# A helical minibinder against elongation factor P

A tyrosine on a strand of elongation factor P, from Desulfitobacterium hafniense, meets both helices of the 67-residue minibinder studied here. All structures and binding outcomes below come from prediction, and none is measured.

Target sequence: MISSNEFKTGLTIEVDNDVYTIIEFQHVKPGKGAAFVRTKLKNVKTGGITERKFNAGEKVPKAHVERREMQYLYKDGDHFVAMDNETYEQTSLTEAQIGDGVKYLKENMNLGILFFNGTVIGVDLPNTVILEVAHTEPGVRGDTATGGSKPATLETGAVVQVPFFVNEGEKLIIDTRTGNYVQRA

Starting binder: QSLAERMAKVRRRFRKQMRQVMKRFRKRAKGGSKAERKKLKAQAKRVRKAAKQNMRRKLRRLLRESQ

This is the structural model for those sequences.
């Protein structure tokens, strides 16, 4: 249990059987009425953001979330196999557990796996990944100064918008959170 | 446990798990085309190399911690 008076950003708490990360909080002391903490919570599983008020000094369960660093090895059927960097034990992950980031999963990538009560509740990819272009059309002459873009299919199958100067075989830095092209590697 | 025993345990765990990983690659290669088998062999090599590098980093950390 932890008091709302002890809130800080990055702390994980359990609310209504879900695990949340505190991303913002503000202590509020009205001229009249009880003091409270206005809190923005990010659901660890869904990424959804909600706002909630806690009475000052209100006790909430602290979520004991264990993070383990793992190396992604390969896909086996509909599962994604990762190996713990400390114990070397293998864990199978589903597409649902990985979420939208599955499109940027590259062999040997390090993943942060979040456990709560022995179950996987989240998979963190690195913020960026280097991926090779598998296919894209050649750039159209005359488009160089406009900031235009074209689709490119990456080695993982993901499709991203890239500048016209990007060619097949190039390695790109991709933001795994947005799916956006950042720059050539 | 001594440092030597801890490092030996890390190496044993790595070898055990890597044998399982390589066995899975061999199973996946069965029944595949010549091109598919070649791709899987190359992938298996990359996976082993990267995993070995991670194991070596852990061994170096254990050495530093013992000083």
């Amino acid at each position: 249990m932890i008091s709302s008076n002890e809130f800080k950003t990055g702390l994980t708490i359990e609310v209504d059987n879900d695990v949340y990360t505190i991303i913002e909080f503000q202590h509020v002391k009205p001229g009249k009425g009880a003091a409270f903490v206005r809190t923005k919570l990010k659901n660890v599983k869904t990424g959804g953001i909600t706002e909630r008020k806690f009475n000052a000094g209100e006790k909430v369960p602290k979520a004991h979330v264990e993070r383990r660093e793992m190396q992604y090895l390969y896909k086996d059927g509909d599962h994604f196999v990762a190996m713990d960097n400390e114990t070397y034990e293998q864990t199978s992950l589903t597409e649902a557990q990985i979420g939208d980031g599955v499109k940027y999963l590259k062999e040997n990538m390090n993943l942060g796996i979040l456990f709560f009560n022995g179950t996987v509740i989240g998979v963190d990819l690195p913020n960026t990944v280097i991926l090779e272009v598998a296919h894209t059309e050649p750039g159209v002459r005359g488009d160089t100064a406009t900031g235009g873009s074209k689709p490119a299919t990456l080695e993982t199958g993901a499709v991203v918008q890239v500048p016209f100067f990007v060619n097949e075989g190039e390695k790109l830095i991709i933001d795994t959170r947005t799916g956006n092209y950042v720059q050539r590697a | 446990q001594s440092l030597a025993e801890r490092m030996a345990k890390v190496r044993r765990r790595f070898r055990k798990q890597m044998r399982q990983v390589m066995k899975r690659f061999r199973k996946r290669a069965k029944g595949g085309s010549k091109a598919e088998r070649k791709k899987l062999k190359a992938q298996a090599k990359r996976v082993r190399k990267a995993a070995k590098q991670n194991m070596r980093r852990k061994l170096r950390r254990l050495l530093r911690e013992s000083q």

That tyrosine is the target's Tyr88. Nearby target strands carry Gln71, Leu73, Tyr74, Asp76, Met83, Gln90 and Asn108, while loops carry Glu86 and Glu107. Each mutant changes one binder residue and is compared with the working design, the best so far.

## 1. Q17H

Problem: What happens when Q17H puts a histidine ring in helix 1?

Solution: Computed binding is essentially unchanged, and the starting design stays. Like Gln17, His17 lies against the target's Tyr88 and Glu89. It adds hydrogen bonds to the backbone of Thr87 and Tyr88, with no evident benefit.

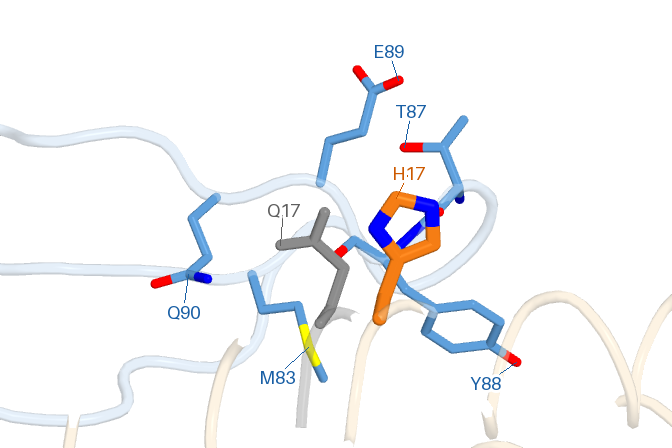
Q17H beside the target's Met83, Thr87, Tyr88, Glu89 and Gln90, with the old side chain gray, the new one orange and target residues blue. These views use one predicted model apiece and draw its polar contacts as dashes; the discussion ignores those that don't recur across predictions.

## 2. R28M

Problem: How does R28M, exchanging arginine for methionine in helix 1, fare?

Solution: Computed binding goes up sharply, and R28M enters the working design. Both side chains rest on the target's Tyr74, so the contacts do not explain the gain. Methionine's slim, flexible chain may fit against the ring more comfortably than arginine with its broad guanidinium tip.

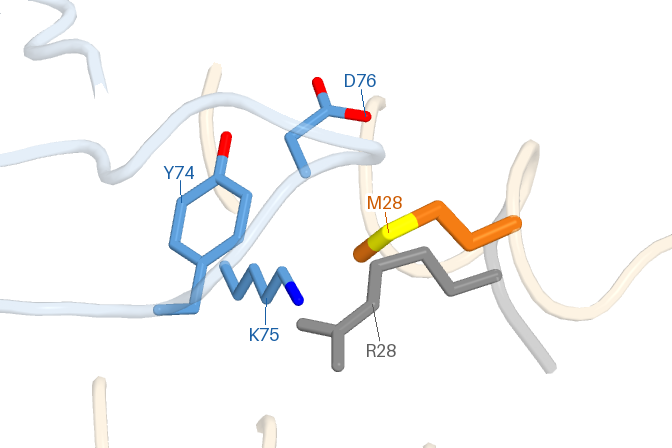
R28M with the target's Tyr74, Lys75 and Asp76.

## 3. V21A

Problem: What follows when V21A trims a valine in helix 1?

Solution: The mutant is expected to be a weaker binder and is dropped. Val21 sits against the target's Leu73 and Gln90, whereas Ala21, in a shifted pose, only grazes Thr87 and Tyr88. Binder Val10 leaves Tyr88, and Gln17 loses Glu89 and Gln90. New salt bridges, from binder Arg13 and Lys39 to target Glu86 and Asp76 respectively, do not compensate. Valine's bulk probably helps seat the helix.

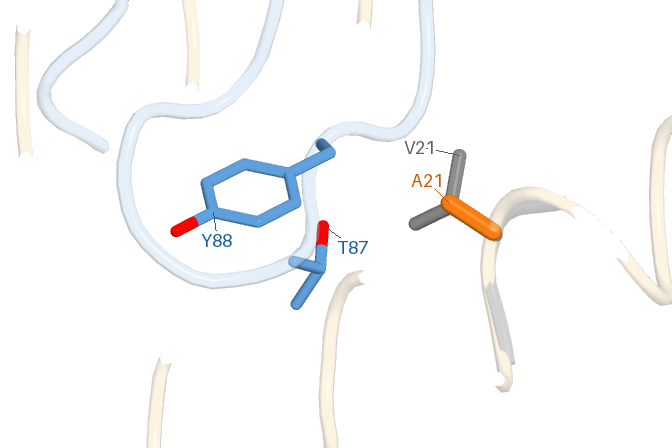
V21A near the target's Thr87 and Tyr88, with the old binder superimposed on the new pose.

## 4. R46K

Problem: R46K swaps one positive side chain for another in helix 2, so what is the effect?

Solution: The predicted effect is strongly negative, and Arg46 stays. Arginine forms a salt bridge with the target's Glu107, but the lysine mutant cannot be placed reliably on the target. Charge alone seems insufficient, perhaps because arginine's reach and forked hydrogen bonding matter.

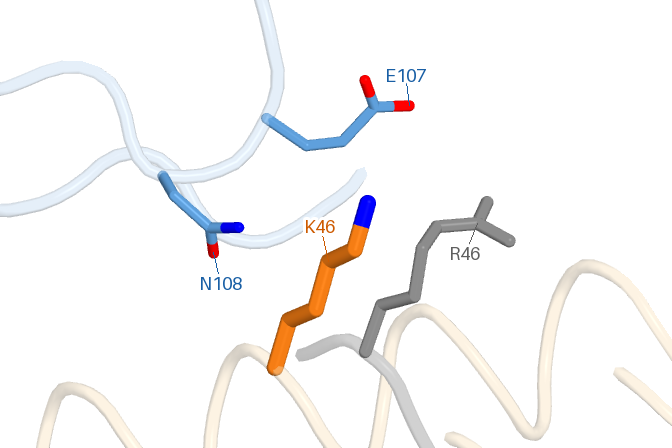
R46K with the target's Glu107 and Asn108.

## 5. Q17W

Problem: How does Q17W, placing tryptophan in helix 1, compare?

Solution: It is far inferior by the score and is discarded. Gln17 touches the target's Tyr88 and Glu89 and hydrogen-bonds to Gln90. Trp17 gives up that bond and Glu89, spreading across Leu73, Met83, Tyr88 and Gln90 and bonding to Tyr88's backbone. Since histidine is tolerated, the likely trouble is tryptophan's size: broader contact need not mean better fit.

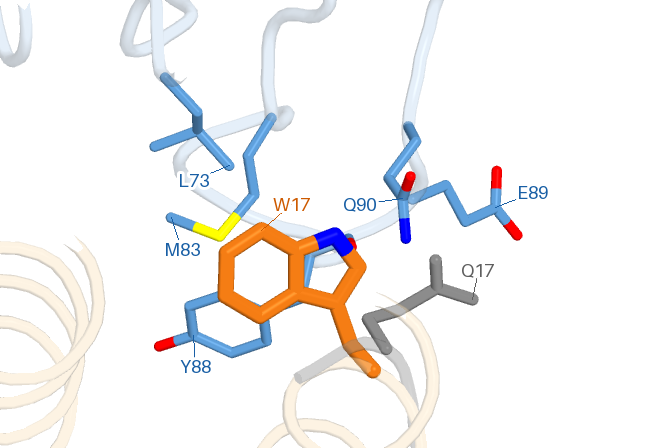
Q17W among the target's Leu73, Met83, Tyr88, Glu89 and Gln90.

## 6. N54D

Problem: What does N54D do by turning an amide in helix 2 into an acid?

Solution: Computed binding goes down steeply, so Asn54 remains. Its hydrogen bond to the target's Gln71 disappears, and Asp54 merely brushes Gln71 and Asn85. Binder Lys58 also stops packing against target Glu86. A negative charge may be unwelcome near that acidic loop.

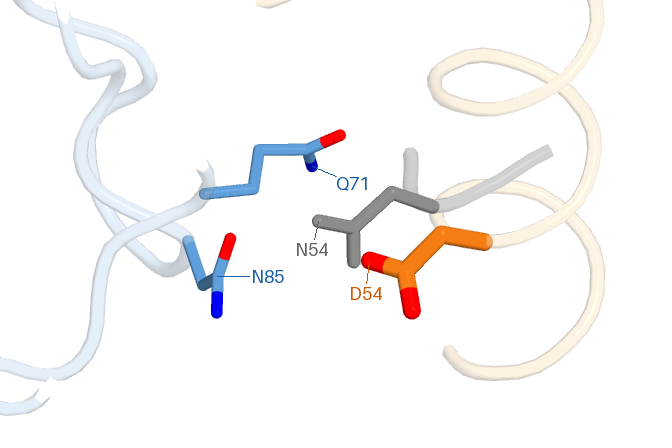
N54D with the target's Gln71 and Asn85.

## 7. F14T

Problem: What comes of F14T, which puts threonine in place of a phenylalanine in helix 1?

Solution: A much weaker binder is expected, and Phe14 is kept. Its ring leans on the target's Tyr88, while the threonine mutant has no dependable predicted placement. A short, polar side chain probably cannot supply the same nonpolar cover.

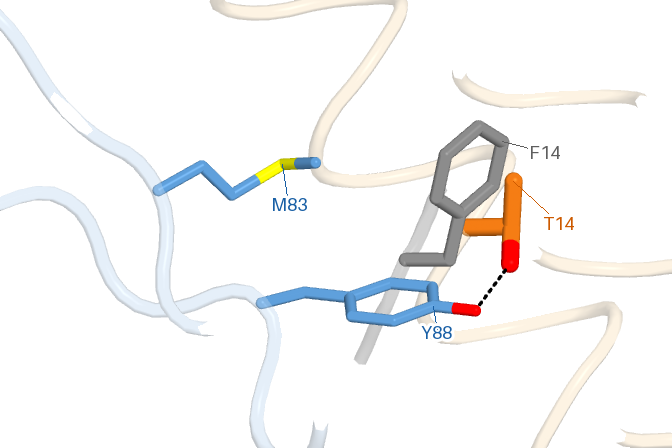
F14T with the target's Met83 and Tyr88.

## 8. K58H

Problem: How does K58H, replacing a lysine late in helix 2, affect the design?

Solution: The mutant is superior by the score, and K58H joins R28M in the working design. Lys58 lies against the target's Glu86 and forms a salt bridge with it. His58 loses the bridge but keeps the packing, and it also rests on and hydrogen-bonds to Tyr88. A compact ring with polar nitrogens plausibly suits the tyrosine well enough to outweigh the lost ion pair.

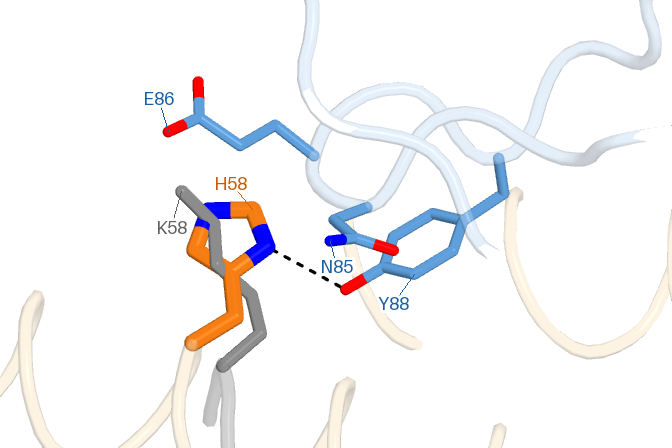
K58H with the target's Asn85, Glu86 and Tyr88.

## 9. M28K

Problem: What happens when M28K returns a positive charge to this helix 1 position?

Solution: The predicted effect is neutral, and Met28 stays. Lys28 trades packing on the target's Tyr74 for a hydrogen bond to the backbone of Lys75, with small rearrangements elsewhere. Because lysine matches methionine, arginine's disadvantage probably reflects shape more than charge.

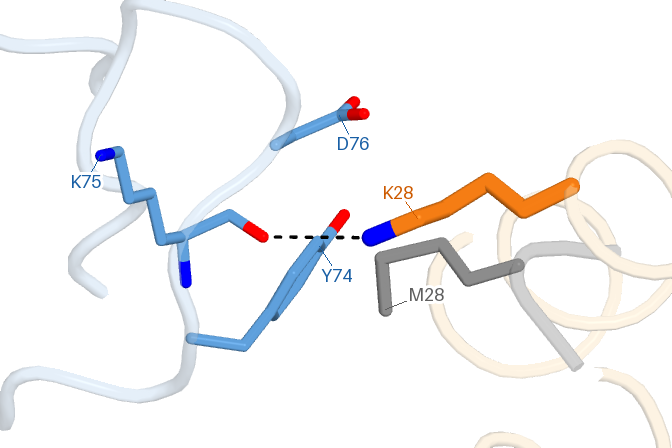
M28K with the target's Tyr74, Lys75 and Asp76.

## 10. A50V

Problem: What does A50V do by enlarging an alanine in helix 2?

Solution: Computed binding holds level, so the working design keeps Ala50. Alanine touches the target's Asn108, and valine reaches Gln71 as well. There seems to be room, but extra nonpolar surface earns little beside these polar amides.

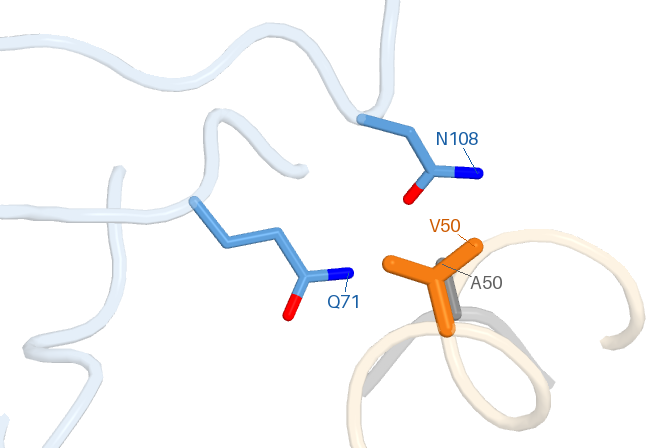
A50V with the target's Gln71 and Asn108.

## 11. N54I

Problem: How does N54I, bringing isoleucine into helix 2, perform?

Solution: The two designs are about equal by the score, and Asn54 stays. In the current working design, asparagine only skims the target's Gln71 and Asn85. Ile54 packs against both and Met83, although binder Met18 loses Met83 and Gln20 loses its hydrogen bond to target Gln90. A polar group appears dispensable here, which points to charge as aspartate's problem.

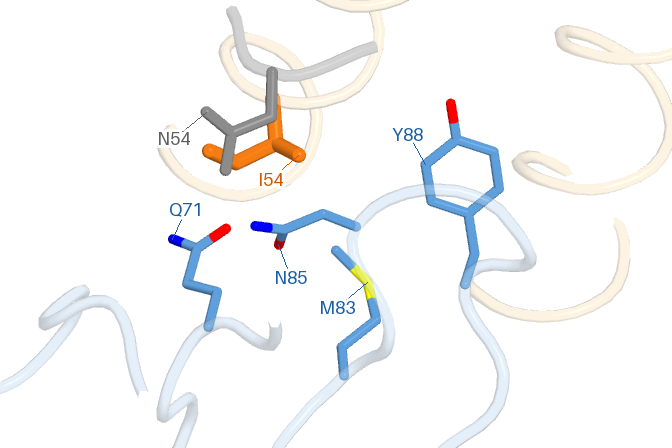
N54I with the target's Gln71, Met83, Asn85 and Tyr88.

## 12. A51D

Problem: What results when A51D substitutes aspartate for an alanine in helix 2?

Solution: Computed binding goes down heavily, and the mutation is rejected. Ala51 is only just in contact with the target's Gln71 and Met83. Asp51 presses against Met83, which binder Met18 no longer touches. Crowding a charged group against a nonpolar side chain, away from water, is a likely cost.

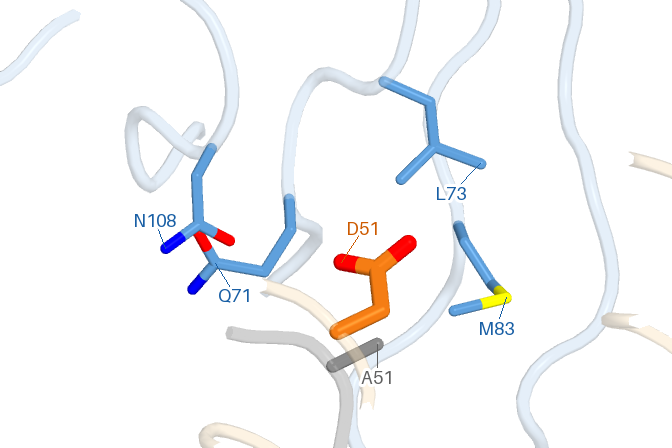
A51D among the target's Gln71, Leu73, Met83 and Asn108.

## 13. F14M

Problem: How does F14M, exchanging a ring for a flexible chain in helix 1, turn out?

Solution: The mutant is expected to bind about as well, and Phe14 remains. Met14 preserves the contact with the target's Tyr88 and adds Met83, while binder Met18 and Val21 lose Met83 and Leu73 respectively. Taken with threonine, this suggests a need for nonpolar bulk, which need not be aromatic.

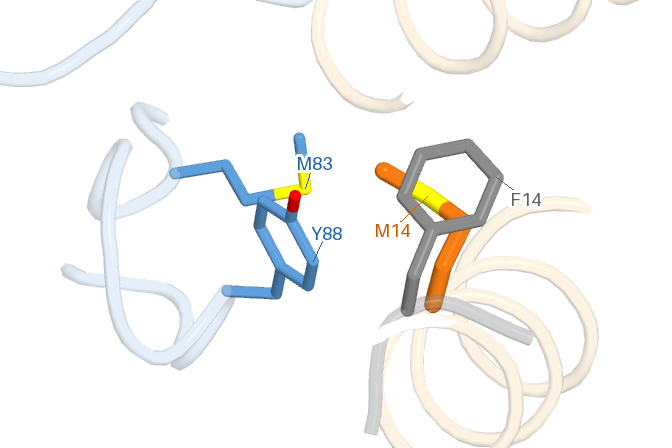
F14M with the target's Met83 and Tyr88.

## 14. A51K

Problem: What is the effect of A51K, which places lysine in helix 2?

Solution: The predicted effect is severely negative, so Ala51 stays. Where alanine hardly meets the target, Lys51 hydrogen-bonds to Gln71 and pushes against Leu73 and Met83. Binder Met18 and Val21 lose those nonpolar partners, but they also do so in F14M, so that alone is no explanation. With both charges penalized, this spot probably dislikes buried charge, added bulk or both.

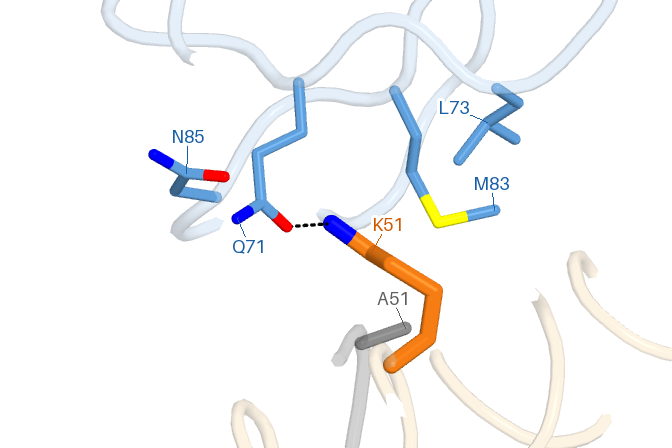
A51K among the target's Gln71, Leu73, Met83 and Asn85.

## 15. Q17M

Problem: What does Q17M do by replacing an amide in helix 1 with a nonpolar chain?

Solution: Computed binding barely moves, and Gln17 is retained. Met17 lies against the target's Met83, Tyr88 and Gln90, giving up glutamine's contact with Glu89 and hydrogen bond to Gln90. Glutamine, histidine and methionine all fare similarly, so moderate size seems to matter more than polarity.

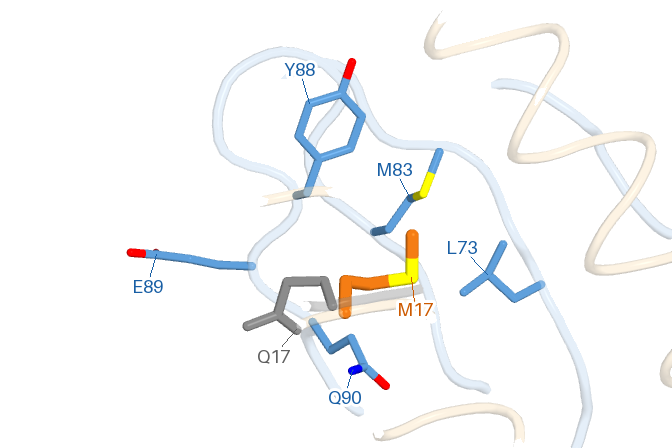
Q17M among the target's Leu73, Met83, Tyr88, Glu89 and Gln90.

## What the target wants

The best design carries R28M and K58H. It is expected to be a much stronger binder than the start, and its interface is predicted with confidence.

Final binder: QSLAERMAKVRRRFRKQMRQVMKRFRKMAKGGSKAERKKLKAQAKRVRKAAKQNMRRHLRRLLRESQ

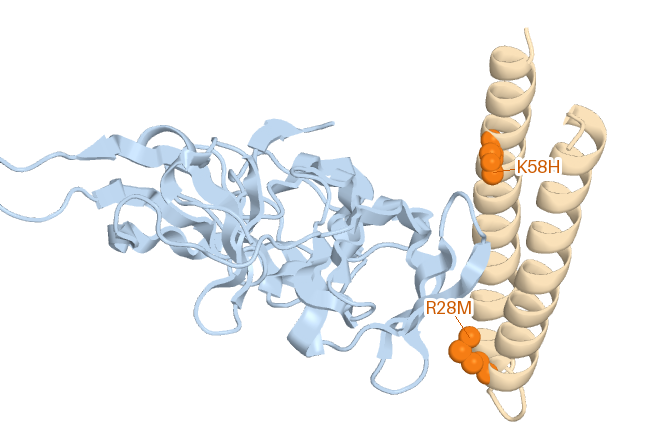
The final complex, with the target pale blue, the binder pale orange and the side chains changed by R28M and K58H as orange spheres.

The predictions favor surrounding the target's Tyr88 with a large nonpolar side chain at binder position 14, a medium-sized one at 17 and histidine at 58. They also favor valine over alanine at 21 against target Leu73, methionine or lysine at 28 near Tyr74, and arginine at 46 for Glu107. Other binder residues contribute modelled contacts but are untested: Val10 and Met55 on Tyr88, Met18 on Met83, Phe25 on Tyr74, Val47 on Leu73, and Arg24 and Arg61 in salt bridges with Asp76 and Glu86 respectively.

Binder position 50 accepts alanine or valine, 54 accepts neutral asparagine or isoleucine, and 51 does best as a small, uncharged alanine. The predictions argue against shrinking 14 or 21, tryptophan at 17, arginine at 28, lysine at 46, aspartate at 54 and either charge at 51.